# Antibody Fv variants against an acyl carrier protein

Target, an acyl carrier protein from the Terrabacteria group: MENKKIMVGEVIKLISEVCEIPEEKISGKSNLTTDLELESLDIVTLISECEERYHITVPDKDIKTFQTVNDIVEYLNK

Starting Fv, with heavy (HC) and light (LC) chains each numbered sequentially: VH: EVQLVESGGGLVQPGGSLRLSCAASGYTVSKYALHWVRQAPGKGLEWVGYNLLRIGETNYNEKFKGRFTISSDKSKNTAYLQMNSLRAEDTAVYYCSRILGKNPLAYWGQGTLVTVSS VL: DIQMTQSPSSLSASVGDRVTITCRASQAIYKRLAWYQQKPGKAPKLLIYSASKLHTGVPSRFSGSGSGTDFTLTISSLQPEDFATYYCQEYYNSSLTFGQGTKVEIK

Predicted starting complex, target first:
Amino acid sequence: MENKKIMVGEVIKLISEVCEIPEEKISGKSNLTTDLELESLDIVTLISECEERYHITVPDKDIKTFQTVNDIVEYLNK
Amino acid sequence: EVQLVESGGGLVQPGGSLRLSCAASGYTVSKYALHWVRQAPGKGLEWVGYNLLRIGETNYNEKFKGRFTISSDKSKNTAYLQMNSLRAEDTAVYYCSRILGKNPLAYWGQGTLVTVSS
Amino acid sequence: DIQMTQSPSSLSASVGDRVTITCRASQAIYKRLAWYQQKPGKAPKLLIYSASKLHTGVPSRFSGSGSGTDFTLTISSLQPEDFATYYCQEYYNSSLTFGQGTKVEIK
Repeated sequence: MENKKIMVGEVIKLISEVCEIPEEKISGKSNLTTDLELESLDIVTLISECEERYHITVPDKDIKTFQTVNDIVEYLNK
Repeated sequence: EVQLVESGGGLVQPGGSLRLSCAASGYTVSKYALHWVRQAPGKGLEWVGYNLLRIGETNYNEKFKGRFTISSDKSKNTAYLQMNSLRAEDTAVYYCSRILGKNPLAYWGQGTLVTVSS
Repeated sequence: DIQMTQSPSSLSASVGDRVTITCRASQAIYKRLAWYQQKPGKAPKLLIYSASKLHTGVPSRFSGSGSGTDFTLTISSLQPEDFATYYCQEYYNSSLTFGQGTKVEIK
């Protein structure tokens, strides 16, 4: 059976591409602002790319809840 | 496909004002930073600023402070550059451009010429 | 403010030559540097981002290198369509700075 769940590795790859952070410096536990040093501009751009790639809509209020990479992964799988 | 089309350039006298438009298609203009870059005749590229409507963020090259305003209209999927108190040195081709995520400017319009002359 | 200095301002070369253009940042910018090609009357085209990554559709004769403050664009074998002006551009912070440009002309 094919696994249609979005894996943390896929999201790590996306963050690395969009934000230009080496994949080896990113983990599911990484905090977006304190560990990856992303600013609001970076986080919103990343979420816009997620919306385009996965054909979803992420309300602005939900963007504020993302603190870690895993938070994004869990959001994409709900 | 992503396309950007500038318009509104033309001849204007010193001290005048002009509003440039950048009509976007193939994506939602409010979701990504949209930059303005200019190039005076025979000169290099100069960054003017950007607007990211989704978070209400605008950032300018300090050189243009108080004279230029960058904005967007989500309903028309269009970005604007309002230029006031124009000077001869503002004569340039003005480009709009969209970034690839955080990455550098990958999508460019064709440019629109602004000539500031008596 | 980050200043970007390109060298040389212009050069003359023949088809088949190896061409090297350099760009120096006034502070470390990691690998957040792009290279653009511009032909007269046209908008710039992205060649390289992240210092060394080729943008989609860019010929493999183009390569980029560097990290920190010193960056290089190399064209391994110059072709007729490569006569243009080249700009580096940093995107380390939210503001952007272009180098002054390097014009590559036919000898």

All structures and changes in binding were computed from modelled interfaces, and none was measured.

## 1. HC Y32K/L52M/N103R

HC Tyr32 lay against target Ser48 and hydrogen-bonded to Glu49, HC Leu52 touched target Leu41, and HC Asn103 contacted target Glu20 and the Glu17 backbone. The candidate greatly underperformed the parent sequence in silico. No reliable complex emerged, so the cause was unclear, but adding positive charge against an acidic target was not sufficient.

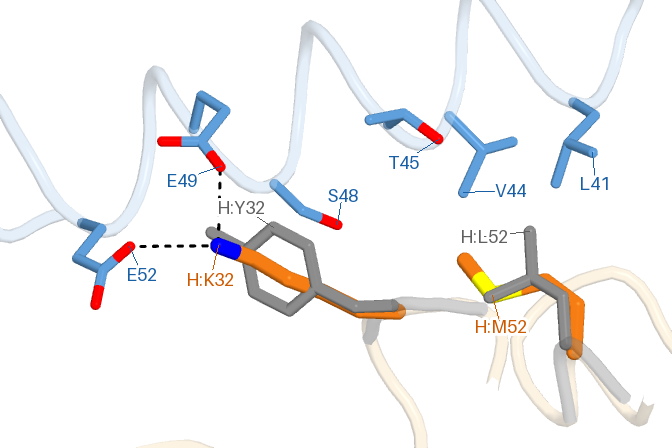
HC Y32K/L52M near target Leu41, Ser48 and Glu49, with old side chains gray, new ones orange and target residues blue. The close-ups each come from a single predicted structure, whose polar contacts are dashed; some don't hold up in repeat predictions, and the text doesn't count them.

## 2. HC R54T and LC Y30F/Y91D

HC Arg54 formed salt bridges with target Glu51 and Asp60, hydrogen-bonded to Ser48 and the Val58 backbone, and rested on Val44. LC Tyr30 touched target Pro22, and LC Tyr91 hydrogen-bonded to target Glu20. In silico, this combination underperformed by a wide margin, and its placement was uncertain. Threonine lacks arginine's reach and charge, while aspartate may have repelled Glu20.

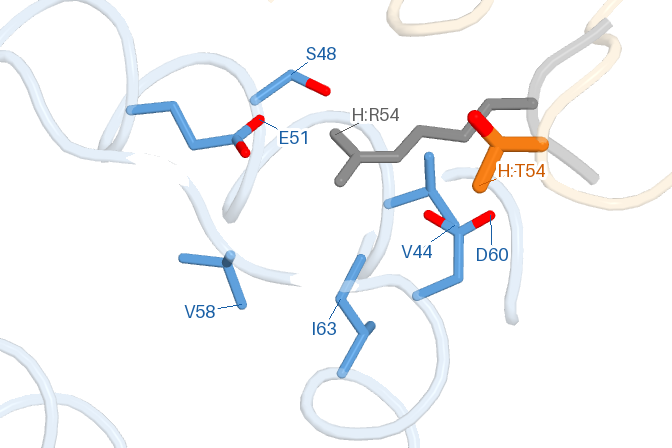
HC R54T with target Ser48, Glu51 and Asp60.

## 3. HC Y32N/R54K and LC R32Y

HC Tyr32 bonded to target Glu49, HC Arg54 bridged target Glu51 and Asp60, and LC Arg32 grazed target Cys19 and Glu20. The candidate underperformed severely in silico and could not be positioned reliably. Lysine retains the charge but lacks the guanidinium group that lets arginine bond in several directions, although the other replacements may also have contributed.

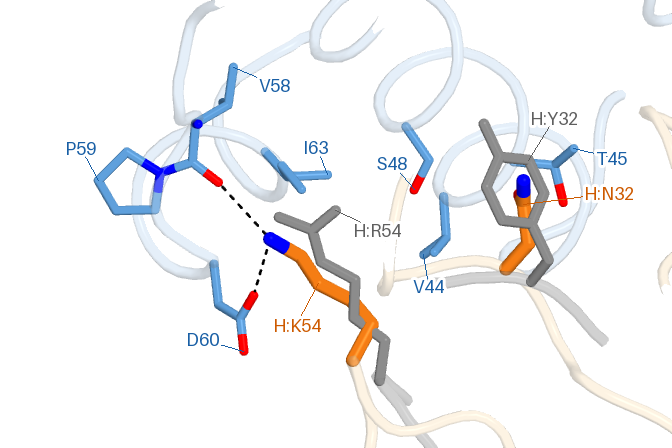
HC Y32N/R54K near target Thr45, Ser48 and Asp60.

## 4. HC I99N

HC Ile99, in CDR-H3, had no persistent contact with the target. Its replacement outperformed the parent sequence in silico and was carried forward. HC Asn99 hydrogen-bonded to target Thr45, suggesting that an amide suited this hydroxyl better than a hydrocarbon did. HC Arg54 also gained packing against target Ile63, while HC Asn103 loosened from target Glu20.

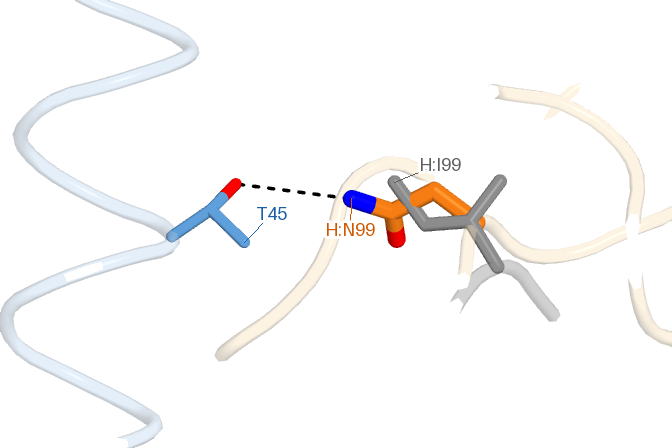
HC I99N beside target Thr45.

## 5. HC K102Y and LC Y30W/Y92N

HC Lys102 formed a salt bridge with target Asp42, touched Cys19 and shared a backbone hydrogen bond with Val18. LC Tyr30 brushed target Pro22, and LC Tyr92 had no lasting contact. The candidate underperformed in silico. HC Tyr102 only grazed target Val18, LC Trp30 only grazed target Lys25, and LC Asn92 found no partner. HC Tyr32 also lost packing against target Thr45 and Glu49. The missing salt bridge was a plausible cause.

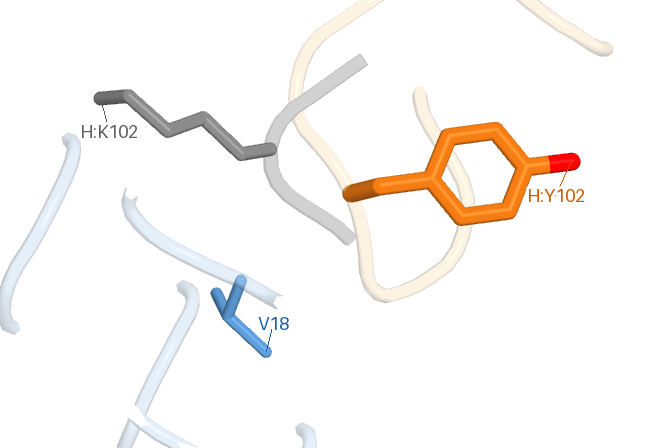
HC K102Y near target Val18, with the old binder superimposed on the new pose.

## 6. HC K31R/Y50D and LC Y92N

HC Lys31 paired with target Glu51 and bonded through its backbone to Ser48. HC Tyr50 rested on target Leu41, while LC Tyr92 had no stable partner. This set underperformed heavily in silico. HC Arg31 preserved the lysine's interactions, but HC Asp50 lost target Leu41, probably because a small carboxylate cannot cover a hydrophobic side chain. LC Asn92 stayed unengaged, and HC Tyr32 again lost packing against target Thr45 and Glu49.

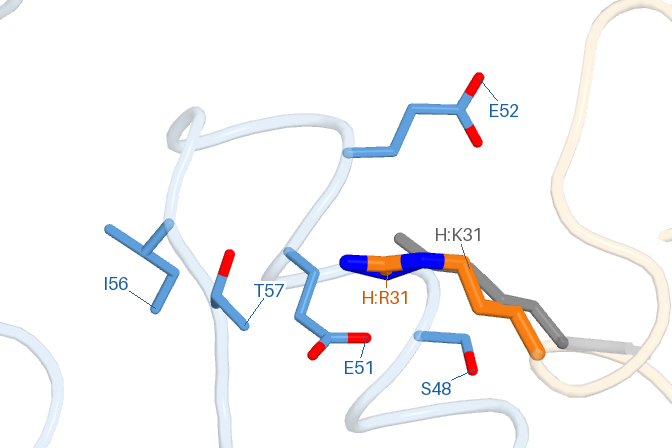
HC K31R with target Ser48 and Glu51.

## 7. HC A33G/G101Y/N103P

The original residues made only marginal contacts: HC Ala33 with target Leu41, HC Gly101 with target Val18 and Thr45, and HC Asn103 with target Glu20. The candidate outperformed in silico and became the parent sequence. HC Tyr101 lay against target Glu17, Val18 and Glu49 and hydrogen-bonded to Arg53. HC Pro103 packed against target Glu20, which also gained a hydrogen bond from LC Ser50. HC Gly33 remained marginal, and HC Tyr32 lost packing against target Glu49. The ring plausibly filled space left empty by glycine, although its effect was not isolated.

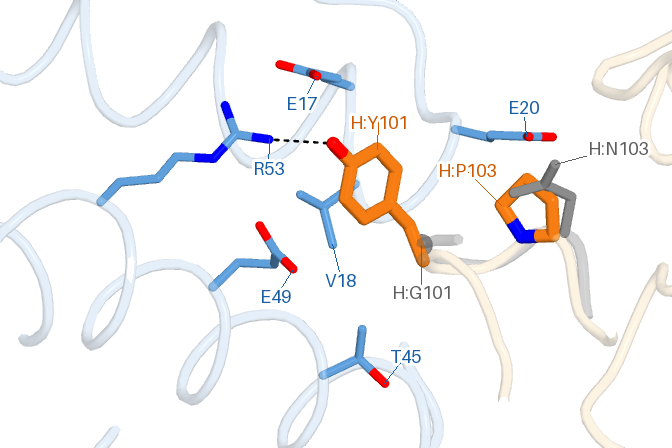
HC G101Y/N103P with target Glu17, Val18, Glu20, Glu49 and Arg53.

## 8. HC I55V

HC Ile55, in CDR-H2, sat against target Ser40 and Val44. The replacement roughly matched the parent sequence in silico and was not adopted. HC Val55 kept target Val44 and exchanged Ser40 for Lys64, so either branched hydrophobic residue appeared adequate.

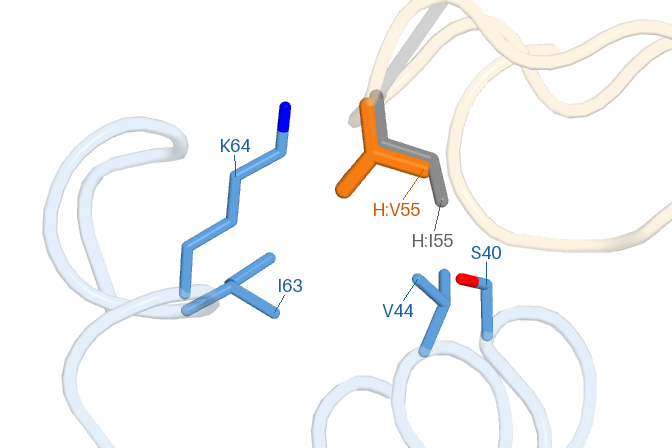
HC I55V with target Ser40, Val44 and Lys64.

## 9. HC R54E/Y101H and LC Y91F

HC Arg54 engaged target Glu51 and Asp60, HC Tyr101 spanned target Val18 and Arg53, and LC Tyr91 bonded to target Glu20. Marked underperformance followed in silico, with no dependable binding arrangement. Glutamate would probably be repelled where arginine sat, histidine offers a smaller ring, and phenylalanine lacks the hydroxyl that reached Glu20.

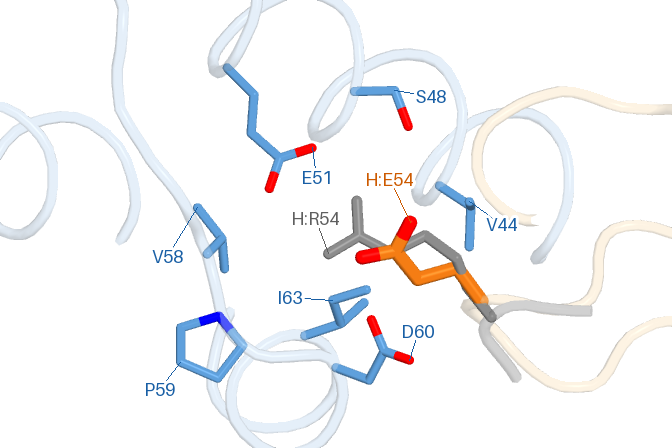
HC R54E near target Glu51 and Asp60, with the variant superimposed on the earlier design's pose.

## 10. HC K31L/R54K/I55S

HC Lys31 and Arg54 shared target Ser48 and Glu51, and HC Ile55 covered target Ser40 and Val44. The candidate greatly underperformed in silico, and the model gave no trustworthy complex. Leucine cannot form a salt bridge and serine offers little hydrophobic surface, so lysine at HC position 54 again could not be judged separately.

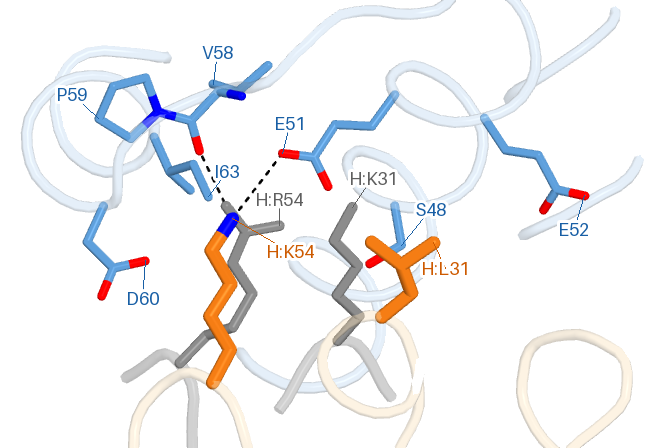
HC K31L/R54K near target Ser48, Glu51 and Asp60.

## 11. HC Y50R/L52N and LC Y30W

HC Tyr50 and Leu52 both contacted target Leu41, with Leu52 also reaching Val44. LC Tyr30 no longer had a consistent contact. In silico, these replacements underperformed sharply and left the binding mode unresolved. Charged and polar groups were probably poor partners for this hydrophobic patch.

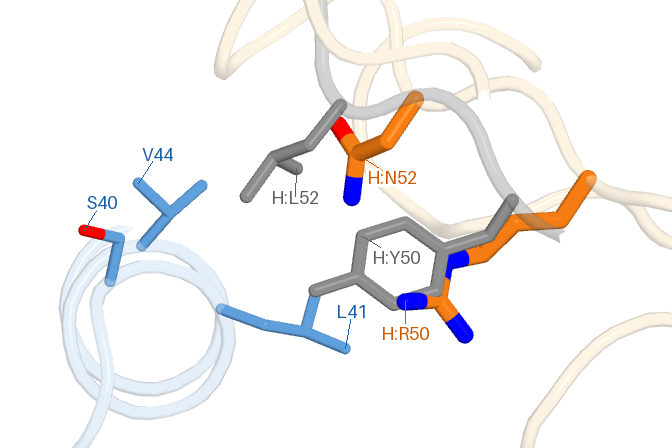
HC Y50R/L52N near target Leu41 and Val44.

## 12. HC G33S and LC Y49F/Y91E

HC Gly33 skimmed target Leu41 and framework residue LC Tyr49 skimmed target Glu20, while LC Tyr91 lay against Glu20 and hydrogen-bonded to it. The candidate underperformed by a large margin in silico. HC Ser33 and LC Phe49 remained peripheral, but LC Glu91 put a negative charge beside target Glu20, making repulsion a likely cause. HC Tyr101 also lost target Glu49 and Arg53, and HC Ile55 lost target Ser40.

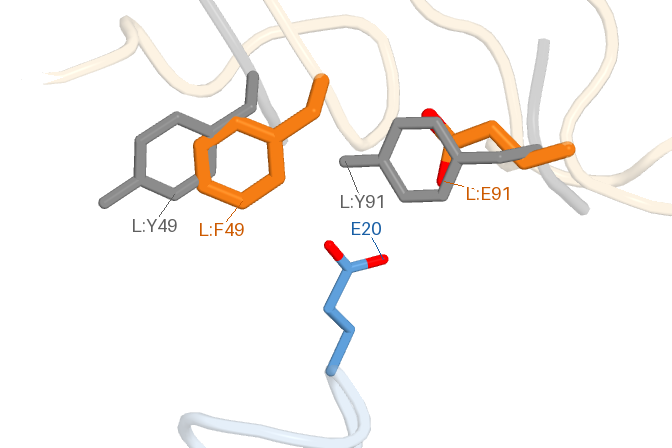
LC Y49F/Y91E beside target Glu20.

## 13. HC K31I/R54Y and LC Y91F

HC Lys31 paired with target Glu51, HC Arg54 with target Glu51 and Asp60, and LC Tyr91 bonded to target Glu20. This combination strongly underperformed in silico and yielded no credible pose. Each replacement removed a charge or hydroxyl that had served a target carboxylate, which plausibly accounted for the decline.

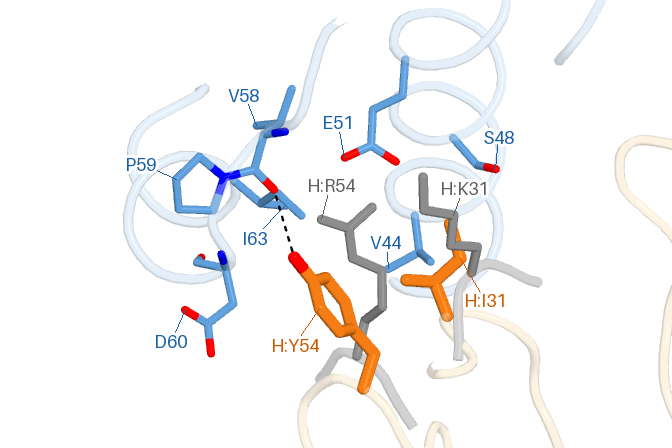
HC K31I/R54Y near target Ser48, Glu51 and Asp60.

## 14. HC Y32N/E57M and LC S94N

HC Tyr32 lay across target Thr45 and Ser48 and bonded to Glu49. HC Glu57 hydrogen-bonded to target Ser40, and LC Ser94 to target Glu39. The candidate underperformed severely in silico. HC Asn32, apparently too short, lost target Glu49 and only brushed Thr45 and Ser48. HC Met57 touched target Ser40 without bonding, while LC Asn94 still bonded to target Glu39, though no longer through its backbone. HC Tyr101 also lost target Arg53, and HC Lys102 lost its contacts with target Val18 and Cys19.

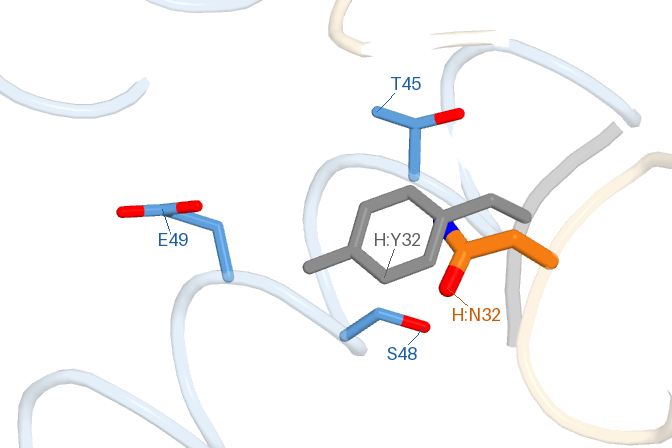
HC Y32N with target Thr45, Ser48 and Glu49.

## 15. HC I55V/P104V and LC L96P

HC Ile55 touched target Ser40 and Val44, whereas HC Pro104 and LC Leu96 made no sustained contact. The candidate outperformed the parent sequence in silico and was retained. HC Val55 kept target Val44, and HC Val104 and LC Pro96 remained unengaged. HC Tyr101 gained a hydrogen bond to target Glu17, HC Pro103 traded target Glu20 for Leu41, and HC Lys102 lost its backbone bond to target Val18. Because I55V alone had been neutral, the proline changes may have helped indirectly by reshaping the loops, but the contacts did not settle this.

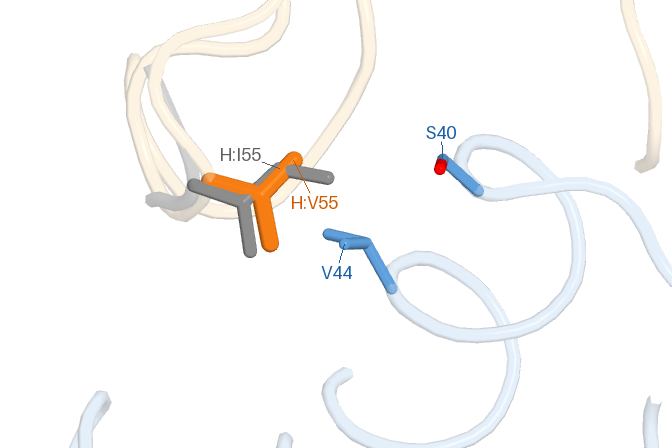
HC I55V with target Ser40 and Val44.

## Final design and target preferences

Candidate 15 was the best overall and far outperformed the starting Fv in silico, with a confidently predicted interface. It carried HC A33G/I55V/I99N/G101Y/N103P/P104V and LC L96P.

Final sequence: VH: EVQLVESGGGLVQPGGSLRLSCAASGYTVSKYGLHWVRQAPGKGLEWVGYNLLRVGETNYNEKFKGRFTISSDKSKNTAYLQMNSLRAEDTAVYYCSRNLYKPVLAYWGQGTLVTVSS VL: DIQMTQSPSSLSASVGDRVTITCRASQAIYKRLAWYQQKPGKAPKLLIYSASKLHTGVPSRFSGSGSGTDFTLTISSLQPEDFATYYCQEYYNSSPTFGQGTKVEIK

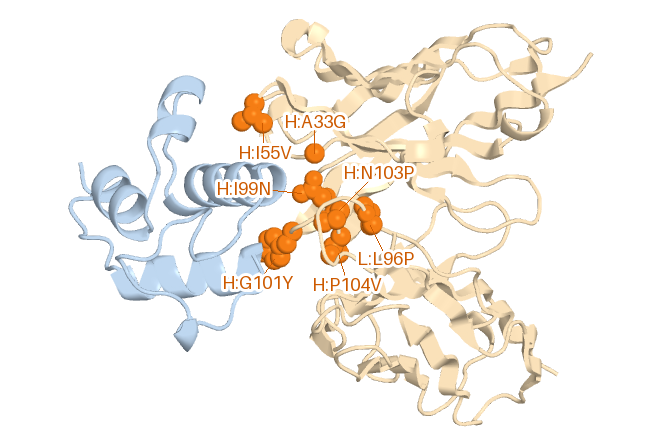
The final complex, with the target pale blue, the binder pale orange and side chains that differ from the start as orange spheres.

The predictions favored positive or hydrogen-bonding side chains placed precisely against the target's carboxylates. These were HC Arg54 at Glu51 and Asp60, HC Lys31 at Glu51, HC Lys102 at Asp42, HC Tyr32 at Glu49, LC Tyr91 and Ser50 at Glu20, and LC Ser94 at Glu39. Target Leu41 and Val44 were best served by aromatic or aliphatic residues at HC positions 50, 52 and 55. The modelled gains came with an amide at HC position 99 for target Thr45 and, alongside other replacements, a tyrosine at HC position 101 reaching target Glu17, Val18 and Arg53.

The predictions disfavored acidic residues facing target carboxylates, polar residues over target Leu41, and loss of HC Lys102. Every candidate that replaced HC Tyr32, Tyr50 or Arg54, or LC Tyr91, underperformed greatly in silico. None of those replacements was tested alone, so the case for keeping each residue rested on its modelled contacts and on that recurring pattern.